Researcher: The target is creatinine amidohydrolase: MKIEAMTWMQVEAYLQHDDRCVLPLGSTEQHGYLSLAVDNILPERLAEEVAGPLGVPVFPTLNYGVTPYFRAYPGSVTLRVQTYLSVIRDVLDSLYEQGFRRILLVNGHGGNSPAQGFAGEWSADHPGAQVLFHNWWNAPRTWQEVQRIDPVASHASWMENFPWTRLPGVELPQMQKPMTDLDRLRLLSPAQLRQTLGDGNYGGLYQRSDEDMLALWAVAVGETTELLERGWALATPDPAGGQT

The starting minibinder is: MSLEEMLERLENSGDMSFTEFQELQIELMKRFGGQMSEEEWMRLAKAHQRFMNDKGFYFFFVQ

Backbone model:
């Protein structure tokens, strides 16, 4: 259940019986012809579809991430790594102090990867806490479905073009863009990256059928549900509940 | 190359560029994607994750 639909008294009651929560991690950045909020929309929607039926709280998405390489694309907003980790620390500290112990981070953006190592360090300092850092698009079953649909998939390609990330009235190219040379591209300044990359698609088709995209989404929901239910190292029946 | 040879190459990818890894993965999927066992899929997924992580590509390869 999204926190925006809860009172603090309802969270207090929840914590008497369960210690799980979900925090979606996003970024506001270029996605070619798709929404600037793709990386916010996808982990937030995934978190709600997974956690809602289980009655697990979903906290507001962190809508700004680490994306310095896209600074030359208007609408893209980056935090510094140090700032981002400080925000993550403060959020985790608040959740821990209140009694949350099993925290699923649903990550929508690869640039947020410094938070994965940080979560491990944070967990070592916080007895009883378990933090899962979930790159939802790259989890094994979800990535397998991406590859089964089309192995030529990348940032801002068809694999991110869902009904809810697609913008009305925006025409998409009807071609398969050549895959980007990431070895070279990662060495470029933000201005050089935009000059080289162009529209922002890293390679592949710009769109696939909604049937394909809904099939992919169903796999992602199932895999993320498995993590939230059974991904933890230790069961905590009271107040944790919900362990297999 | 056989499926096993391709998987072993991807599992031992320390000397590969991003483009080389990606081209081999795409070729593997084109030739064998409909024939892979669950264990072979898991090997591929783990090899990909290891490659991306070890090379620091996750930071730059946003999907």
């Amino acid at each position: 259940m999204k926190i925006e639909a809860m009172t603090w008294m309802q969270v207090e009651a929840y914590l008497q019986h369960d210690d799980r929560c979900v925090l979606p991690l996003g970024s506001t950045e270029q996605h070619g012809y798709l929404s600037l909020a793709v990386d916010n929309i996808l982990p937030e929607r995934l978190a709600e579809e997974v956690a809602g039926p289980l009655g697990v709280p979903v906290f507001p998405t962190l809508n700004y991430g680490v994306t310095p390489y896209f600074r030359a694309y208007p609408g893209s907003v980056t935090l510094r790594v140090q700032t981002y980790l400080s925000v993550i620390r403060d959020v985790l500290d608040s959740l821990y102090e209140q009694g949350f112990r099993r925290i699923l981070l649903v990550n929508g953006h690869g640039g947020n990867s410094p938070a994965q190592g940080f979560a491990g360090e944070w967990s070592a300092d916080h007895p009883g806490a378990q933090v899962l850092f979930h790159n939802w698009w790259n989890a094994p079953r979800t990535w397998q479905e991406v590859q089964r649909i089309d192995p030529v998939a990348s940032h801002a390609s068809w694999m991110e073009n869902f009904p809810w990330t697609r913008l009305p009235g925006v025409e998409l190219p009807q071609m398969q863009k050549p895959m980007t040379d990431l070895d070279r591209l990662r060495l470029l300044s933000p201005a050089q990256l935009r000059q080289t990359l162009g529209d922002g698609n890293y390679g592949g088709l710009y769109q696939r059928s909604d049937e394909d995209m809904l099939a992919l989404w169903a796999v992602a929901v199932g895999e993320t549900t498995e993590l939230l239910e059974r991904g933890w190292a230790l069961a905590t029946p009271d107040p944790a509940g919900g362990q297999t | 190359m056989s499926l096993e040879e391709m998987l072993e190459r991807l599992e031992n990818s320390g000397d590969m560029s991003f483009t080389e890894f990606q081209e081999l993965q795409i070729e593997l999927m084109k030739r064998f994607g409909g024939q892979m066992s669950e264990e072979e899929w898991m090997r591929l997924a783990k090899a990909h994750q290891r490659f991306m992580n070890d090379k620091g590509f996750y930071f730059f390869f946003v999907q």

Modeller: Every structure and binding effect discussed here is computed rather than measured.

Researcher: The first step makes Phe18His in binder helix 2 and His48Met in helix 3. Phe18 touches target Leu182 and Asp183, while His48 meets target Asn138 and Trp143. What is the expected effect on binding?

Modeller: It is expected to diminish greatly, so the starting design stays. No reliable bound arrangement emerges to show which mutation is responsible.

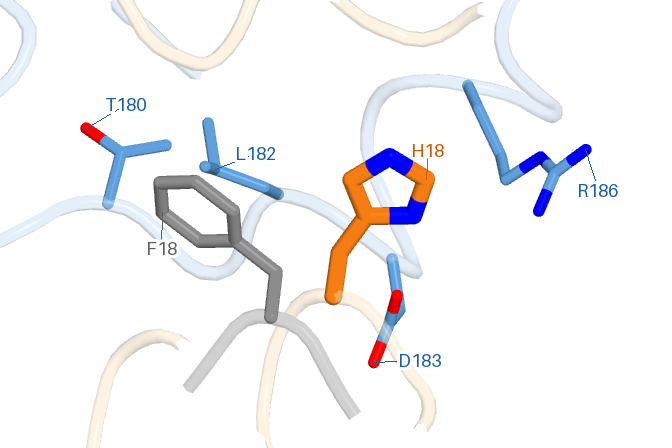
Phe18His near target Leu182 and Asp183, with the old side chain gray, the new one orange and target residues blue. In every panel, a dashed line is a polar contact in that particular model; the description keeps to bonds found in a majority of the models.

Researcher: Next come Phe59Glu in helix 4 and Gln63Ile in the tail. Phe59 rests against target Val66, Pro68, Tyr69, Gly111 and Pro114, and Gln63 against target Trp137 and Met159. True or false: predicted binding weakens.

Modeller: True, and by a lot. This variant cannot be placed with confidence either, so contacts offer no explanation.

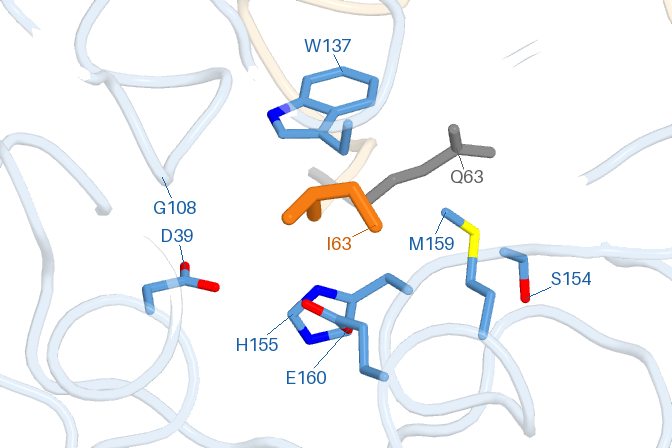
Gln63Ile beside target Trp137, Met159 and Glu160.

Researcher: Consider Thr19Met, Gln22His and Tyr58Gly. The old residues touch target Asp183, Met179 and Asn138, respectively. Is this modelled as a stronger binder or a weaker one?

Modeller: A far weaker one, with no dependable pose. Glycine removes a ring and could loosen helix 4, but its effect is not isolated.

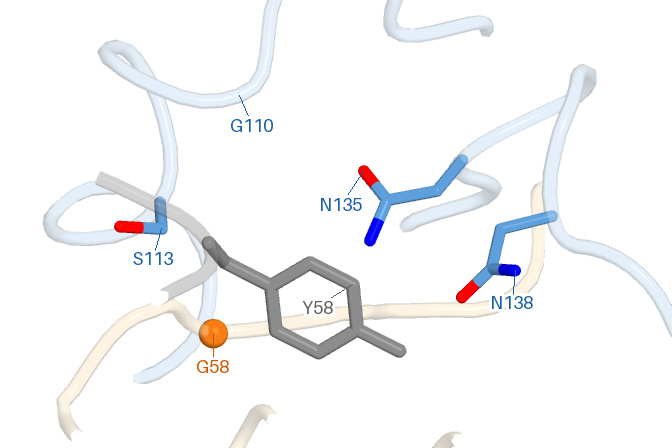
Tyr58Gly, with the variant laid onto the earlier design's pose, near target Asn135 and Asn138.

Researcher: Now Met29Trp and Glu38Asp. Met29, in helix 2, lies against target Gln147 and Pro151; Glu38, in helix 3, has no lasting contact. Pick the word for predicted binding: stronger or weaker?

Modeller: Stronger, making this the best design so far. Trp29 covers target Asp150 and Pro151 and hydrogen-bonds to the Arg148 backbone. Asp38 forms a salt bridge with target Arg141 and hydrogen-bonds to Gln144. The broad ring, the short acid or both may outweigh losses elsewhere, including binder His48's bond to target Asn138.

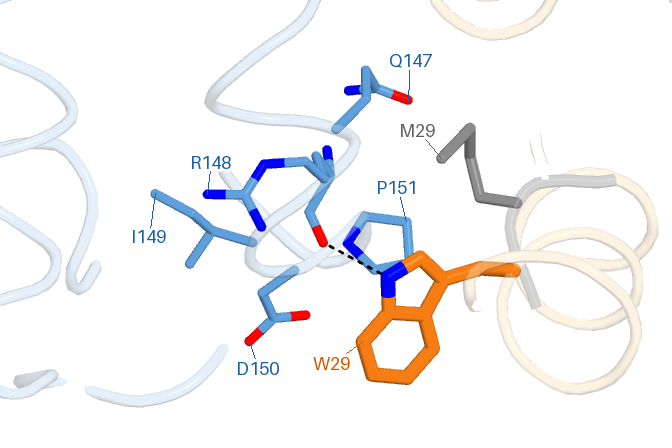
Met29Trp beside target Arg148, Asp150 and Pro151.

Researcher: On that design, judge Lys55Asp with Phe61Trp. Lys55 has a backbone hydrogen bond with target Arg186, and Phe61 sits among target Leu182, Leu185, Arg186, Leu193 and Tyr202. Does computed binding drop?

Modeller: Yes, steeply. Asp55 only grazes target Arg186, and Trp61 touches target Trp143 and Leu182, giving up the other partners. The larger ring may fit poorly, though the lost hydrogen bond could also matter.

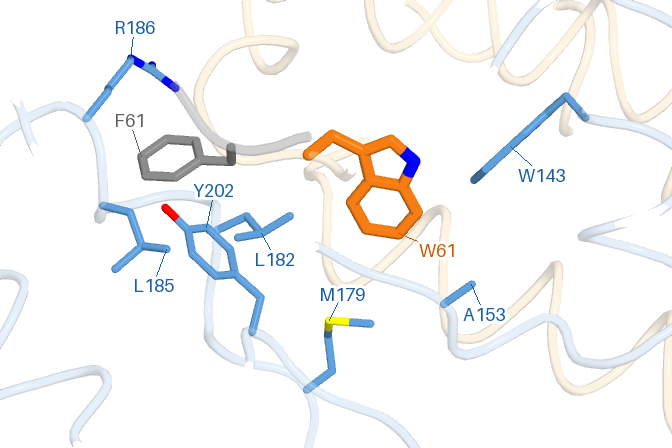
Phe61Trp among target Trp143, Leu182, Leu185 and Tyr202.

Researcher: The next step pairs Met52Tyr with Phe60Met. Met52 leans on target Leu182, and Phe60 on target Arg186. What should happen to binding?

Modeller: It is expected to diminish, so neither is kept. Tyr52 retains target Leu182, while Met60 switches to target Tyr69. Binder Phe59 loses its backbone hydrogen bond with that tyrosine, suggesting that helix 4 sits less well.

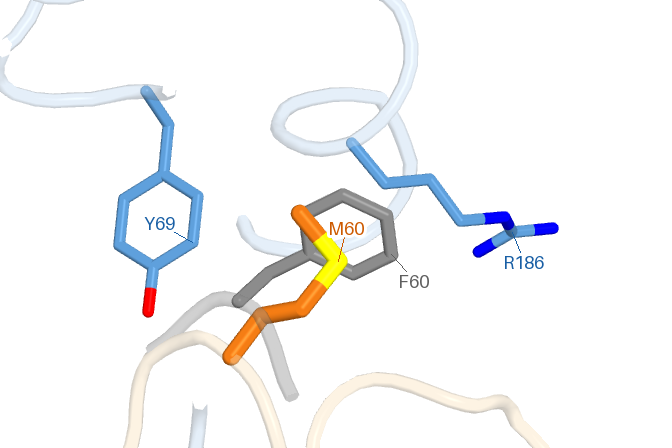
Phe60Met with target Tyr69 and Arg186.

Researcher: Take Gln49Glu and Phe59Leu. Gln49 just brushes target Asn138, while Phe59 contacts target Val66, Tyr69, Gly111 and Pro114. True or false: the modelled binder gets weaker.

Modeller: True, much weaker. Glu49 remains marginal, and Leu59 keeps only a backbone hydrogen bond with target Tyr69. Lost packing or a new charge without a partner might be costly here, but the two cannot be separated.

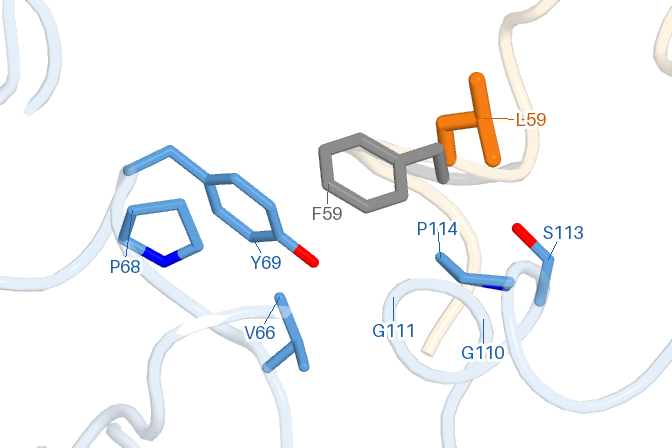
Phe59Leu near target Val66, Tyr69, Gly111 and Pro114.

Researcher: In helix 2, try Gln22His and Gln25Lys. Gln22 touches target Met179 and bonds to the Pro151 backbone; Gln25 touches target Pro151 and bonds to Gln147. Which describes the prediction, a stronger binder or a weaker one?

Modeller: A stronger one, and both mutations carry forward. His22 nestles against target Val152 and Met179. Lys25 keeps its predecessor's contacts and takes over the hydrogen bond to target Pro151. A ring against nonpolar side chains and a long donor reaching the backbone plausibly complement each other. The gain comes despite binder Phe59 losing much of its packing.

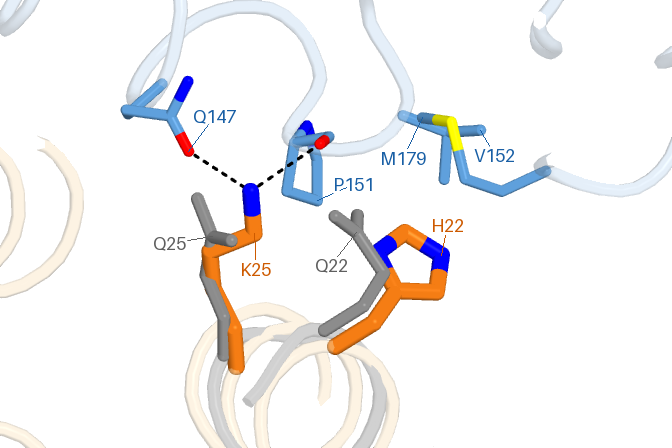
Gln22His and Gln25Lys with target Gln147, Pro151, Val152 and Met179.

Researcher: Now Phe60Leu and Val62Gly. Phe60 contacts target Leu185, Arg186 and Tyr202, and Val62 contacts target His109, Gly110 and His155. Is computed binding stronger or weaker?

Modeller: Neither; it is about equal, so the best design so far stands. Leu60 still touches target Arg186, and Gly62 makes backbone hydrogen bonds with target Tyr69 and His109. These may offset the packing lost with smaller side chains.

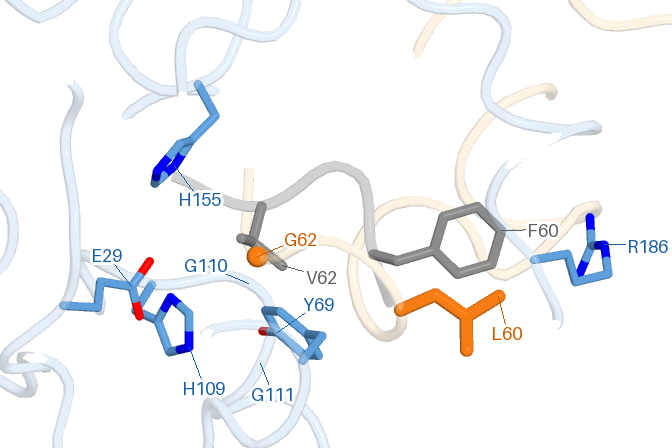
Val62Gly and Phe60Leu near target Tyr69, His109 and Arg186.

Researcher: Judge Trp41Tyr, Ala45Leu and Phe59Trp. In helix 3, Trp41 lies along target Gln144, Gln147 and Arg148, and Ala45 against target Trp143 and Gln144. Phe59 now hardly reaches target Tyr69. Does predicted binding drop?

Modeller: Yes, sharply. Tyr41 and Leu45 both meet target Pro140 and Trp143, while Trp59 finds no stable partner. Binder Phe18, His22 and Lys25 each lose some packing, so a reshaped helix 3 may be displacing helix 2.

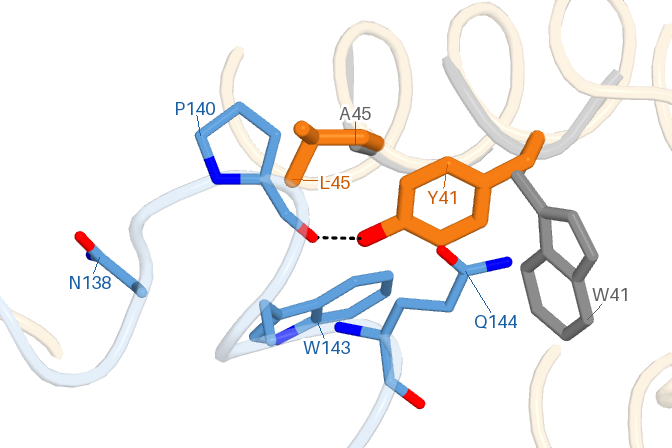
Trp41Tyr and Ala45Leu, with the old binder laid onto the new pose, beside target Pro140, Trp143 and Gln144.

Researcher: Next are Phe18Leu, Thr19Asn and Phe57Leu. Phe18 spans target Met179, Asp181, Leu182 and Asp183; Thr19 skims target Asp181; Phe57 covers target Leu182, Asp183 and Arg186. What effect is expected?

Modeller: Binding is expected to fall greatly. Leu18 keeps only target Leu182, Asn19 has no steady partner, and Leu57 loses target Arg186. Leucine is hydrophobic too, but probably cannot cover this surface as a flat ring does.

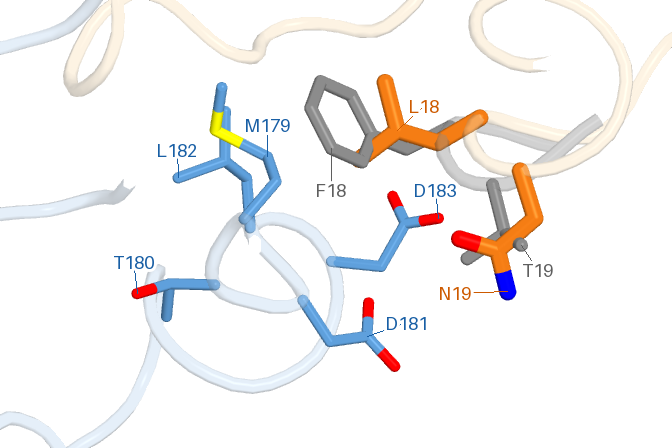
Phe18Leu and Thr19Asn near target Met179, Asp181 and Leu182.

Researcher: Consider Phe18Val, Val62Gln and Gln63Ser. Phe18 and Val62 sit as before, while Gln63 touches target Trp137, Met159 and Glu160 and has a backbone bond with His109. True or false: predicted binding weakens.

Modeller: True, severely. Val18 reaches only target Leu182 and Asp183, and Gln62 and Ser63 make just glancing contacts. Packing thins at both sites, and either could account for the loss.

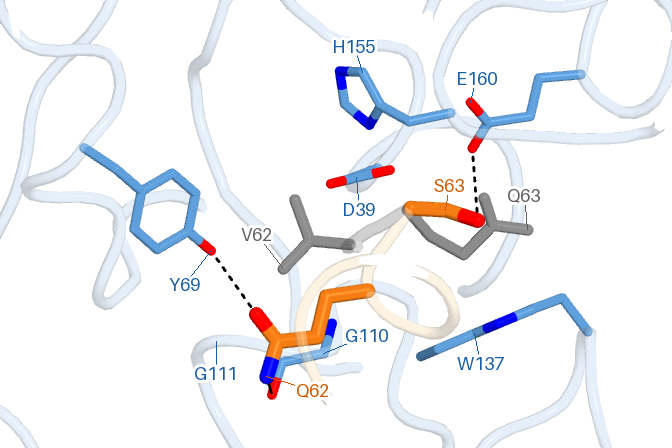
Gln63Ser and Val62Gln near target Gly110, Trp137 and Glu160.

Researcher: What about Phe18Tyr with Lys55His? Phe18 holds that same patch around target Leu182, and Lys55 has its backbone bond with target Arg186. Is the modelled binder stronger or weaker?

Modeller: Weaker. Both new residues keep the old contacts, which therefore do not explain the decline.

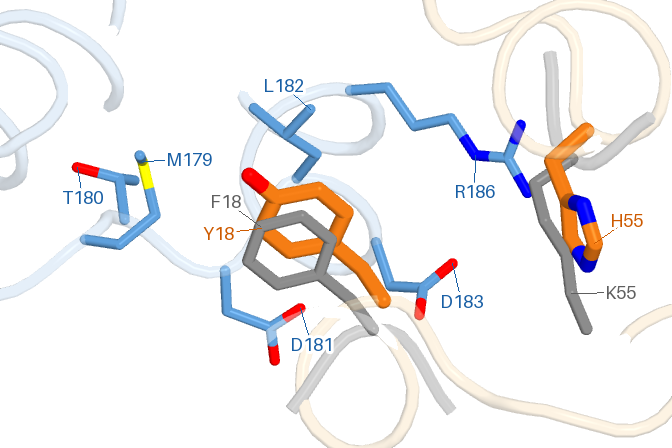
Phe18Tyr and Lys55His with target Met179, Leu182, Asp183 and Arg186.

Researcher: Now His48Val, Val62Gly and Gln63Pro. His48 touches and hydrogen-bonds to target Trp143. Val62 lies against target His109 and Gly110, and Gln63 against target Trp137, Met159 and Glu160. Choose a word for computed binding: stronger or weaker?

Modeller: Stronger, and this becomes the best design so far. Val48 still touches target Trp143, and Gly62 keeps a backbone bond with target His155. Pro63 preserves the glutamine's contacts and adds a backbone-to-backbone hydrogen bond with target Gly110. Binder Asp38 also gains a salt bridge with target Arg148. Flexible glycine followed by rigid proline may seat the tail better, though no single mutation can take the credit.

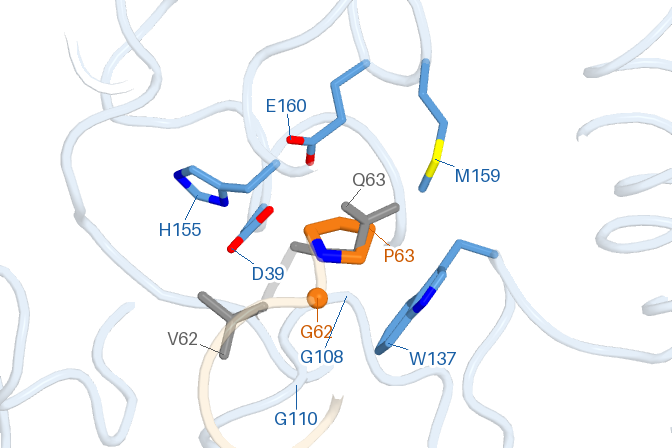
Gln63Pro and Val62Gly among target Gly110, Trp137, His155 and Met159.

Researcher: Judge Gly14Pro with Phe61Met. Gly14 is in a loop without steady target contact, and Phe61 rests on target Leu185 and Tyr202. Does predicted binding drop?

Modeller: No, it holds steady, and neither is adopted. Pro14 also lacks a partner, while Met61 contacts target Ser154, Leu182 and Tyr202. Pliable methionine seems able to stand in for the ring.

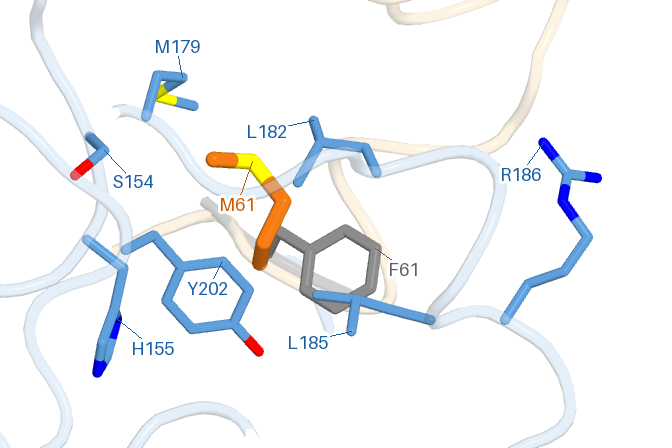
Phe61Met near target Ser154, Leu182, Leu185 and Tyr202.

Researcher: Take Phe59Glu with Phe61Met. Phe59 now touches only target Ser113, and Phe61 sits as just described. What is the expected effect?

Modeller: Essentially no change in binding is expected, so the design stays. Met61 repeats its contacts, and Glu59 makes backbone hydrogen bonds with target Tyr69 and Gly111. The ring at binder position 59 appears dispensable here, so the earlier loss involving Phe59Glu may reflect Gln63Ile or the different surroundings.

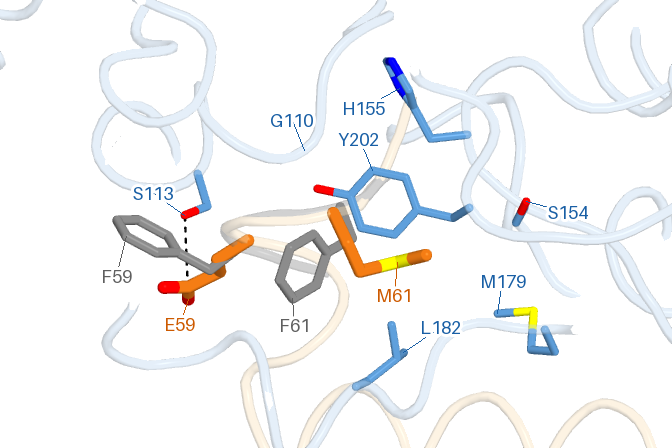
Phe61Met and Phe59Glu near target Ser113, Ser154, Leu182 and Tyr202.

Researcher: Which design is best overall?

Modeller: The one carrying Gln22His, Gln25Lys, Met29Trp, Glu38Asp, His48Val, Val62Gly and Gln63Pro. It is predicted to bind far better than the start, with a confidently modelled interface: MSLEEMLERLENSGDMSFTEFHELKIELWKRFGGQMSDEEWMRLAKAVQRFMNDKGFYFFFGP

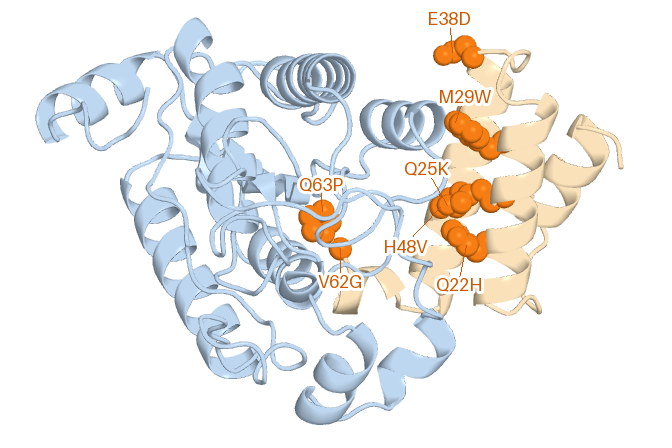
The whole final complex, with the target pale blue, the binder pale orange and side chains that differ from the start as orange spheres.

Researcher: What does this target want from a binder?

Modeller: The predictions favor phenylalanines at binder positions 18 and 57, against the target's surface around Leu182. Around target Pro151 and Val152, they favor rings at binder positions 22 and 29 and a long hydrogen-bond donor at 25. Facing the target helix from Pro140 to Arg148, they favor a short acid at binder position 38 for the arginines, tryptophan at 41, and small nonpolar residues at 45 and 48. Binder position 61 suits phenylalanine or methionine against target Tyr202, and a glycine-proline tail supplies backbone bonds and packing near target His109 and Trp137.

They disfavor combinations that replace binder Phe18, enlarge Ala45 or Phe61, put glycine at 58, or end in serine or isoleucine. Because the mutations come in groups, each preference at a single position remains an inference.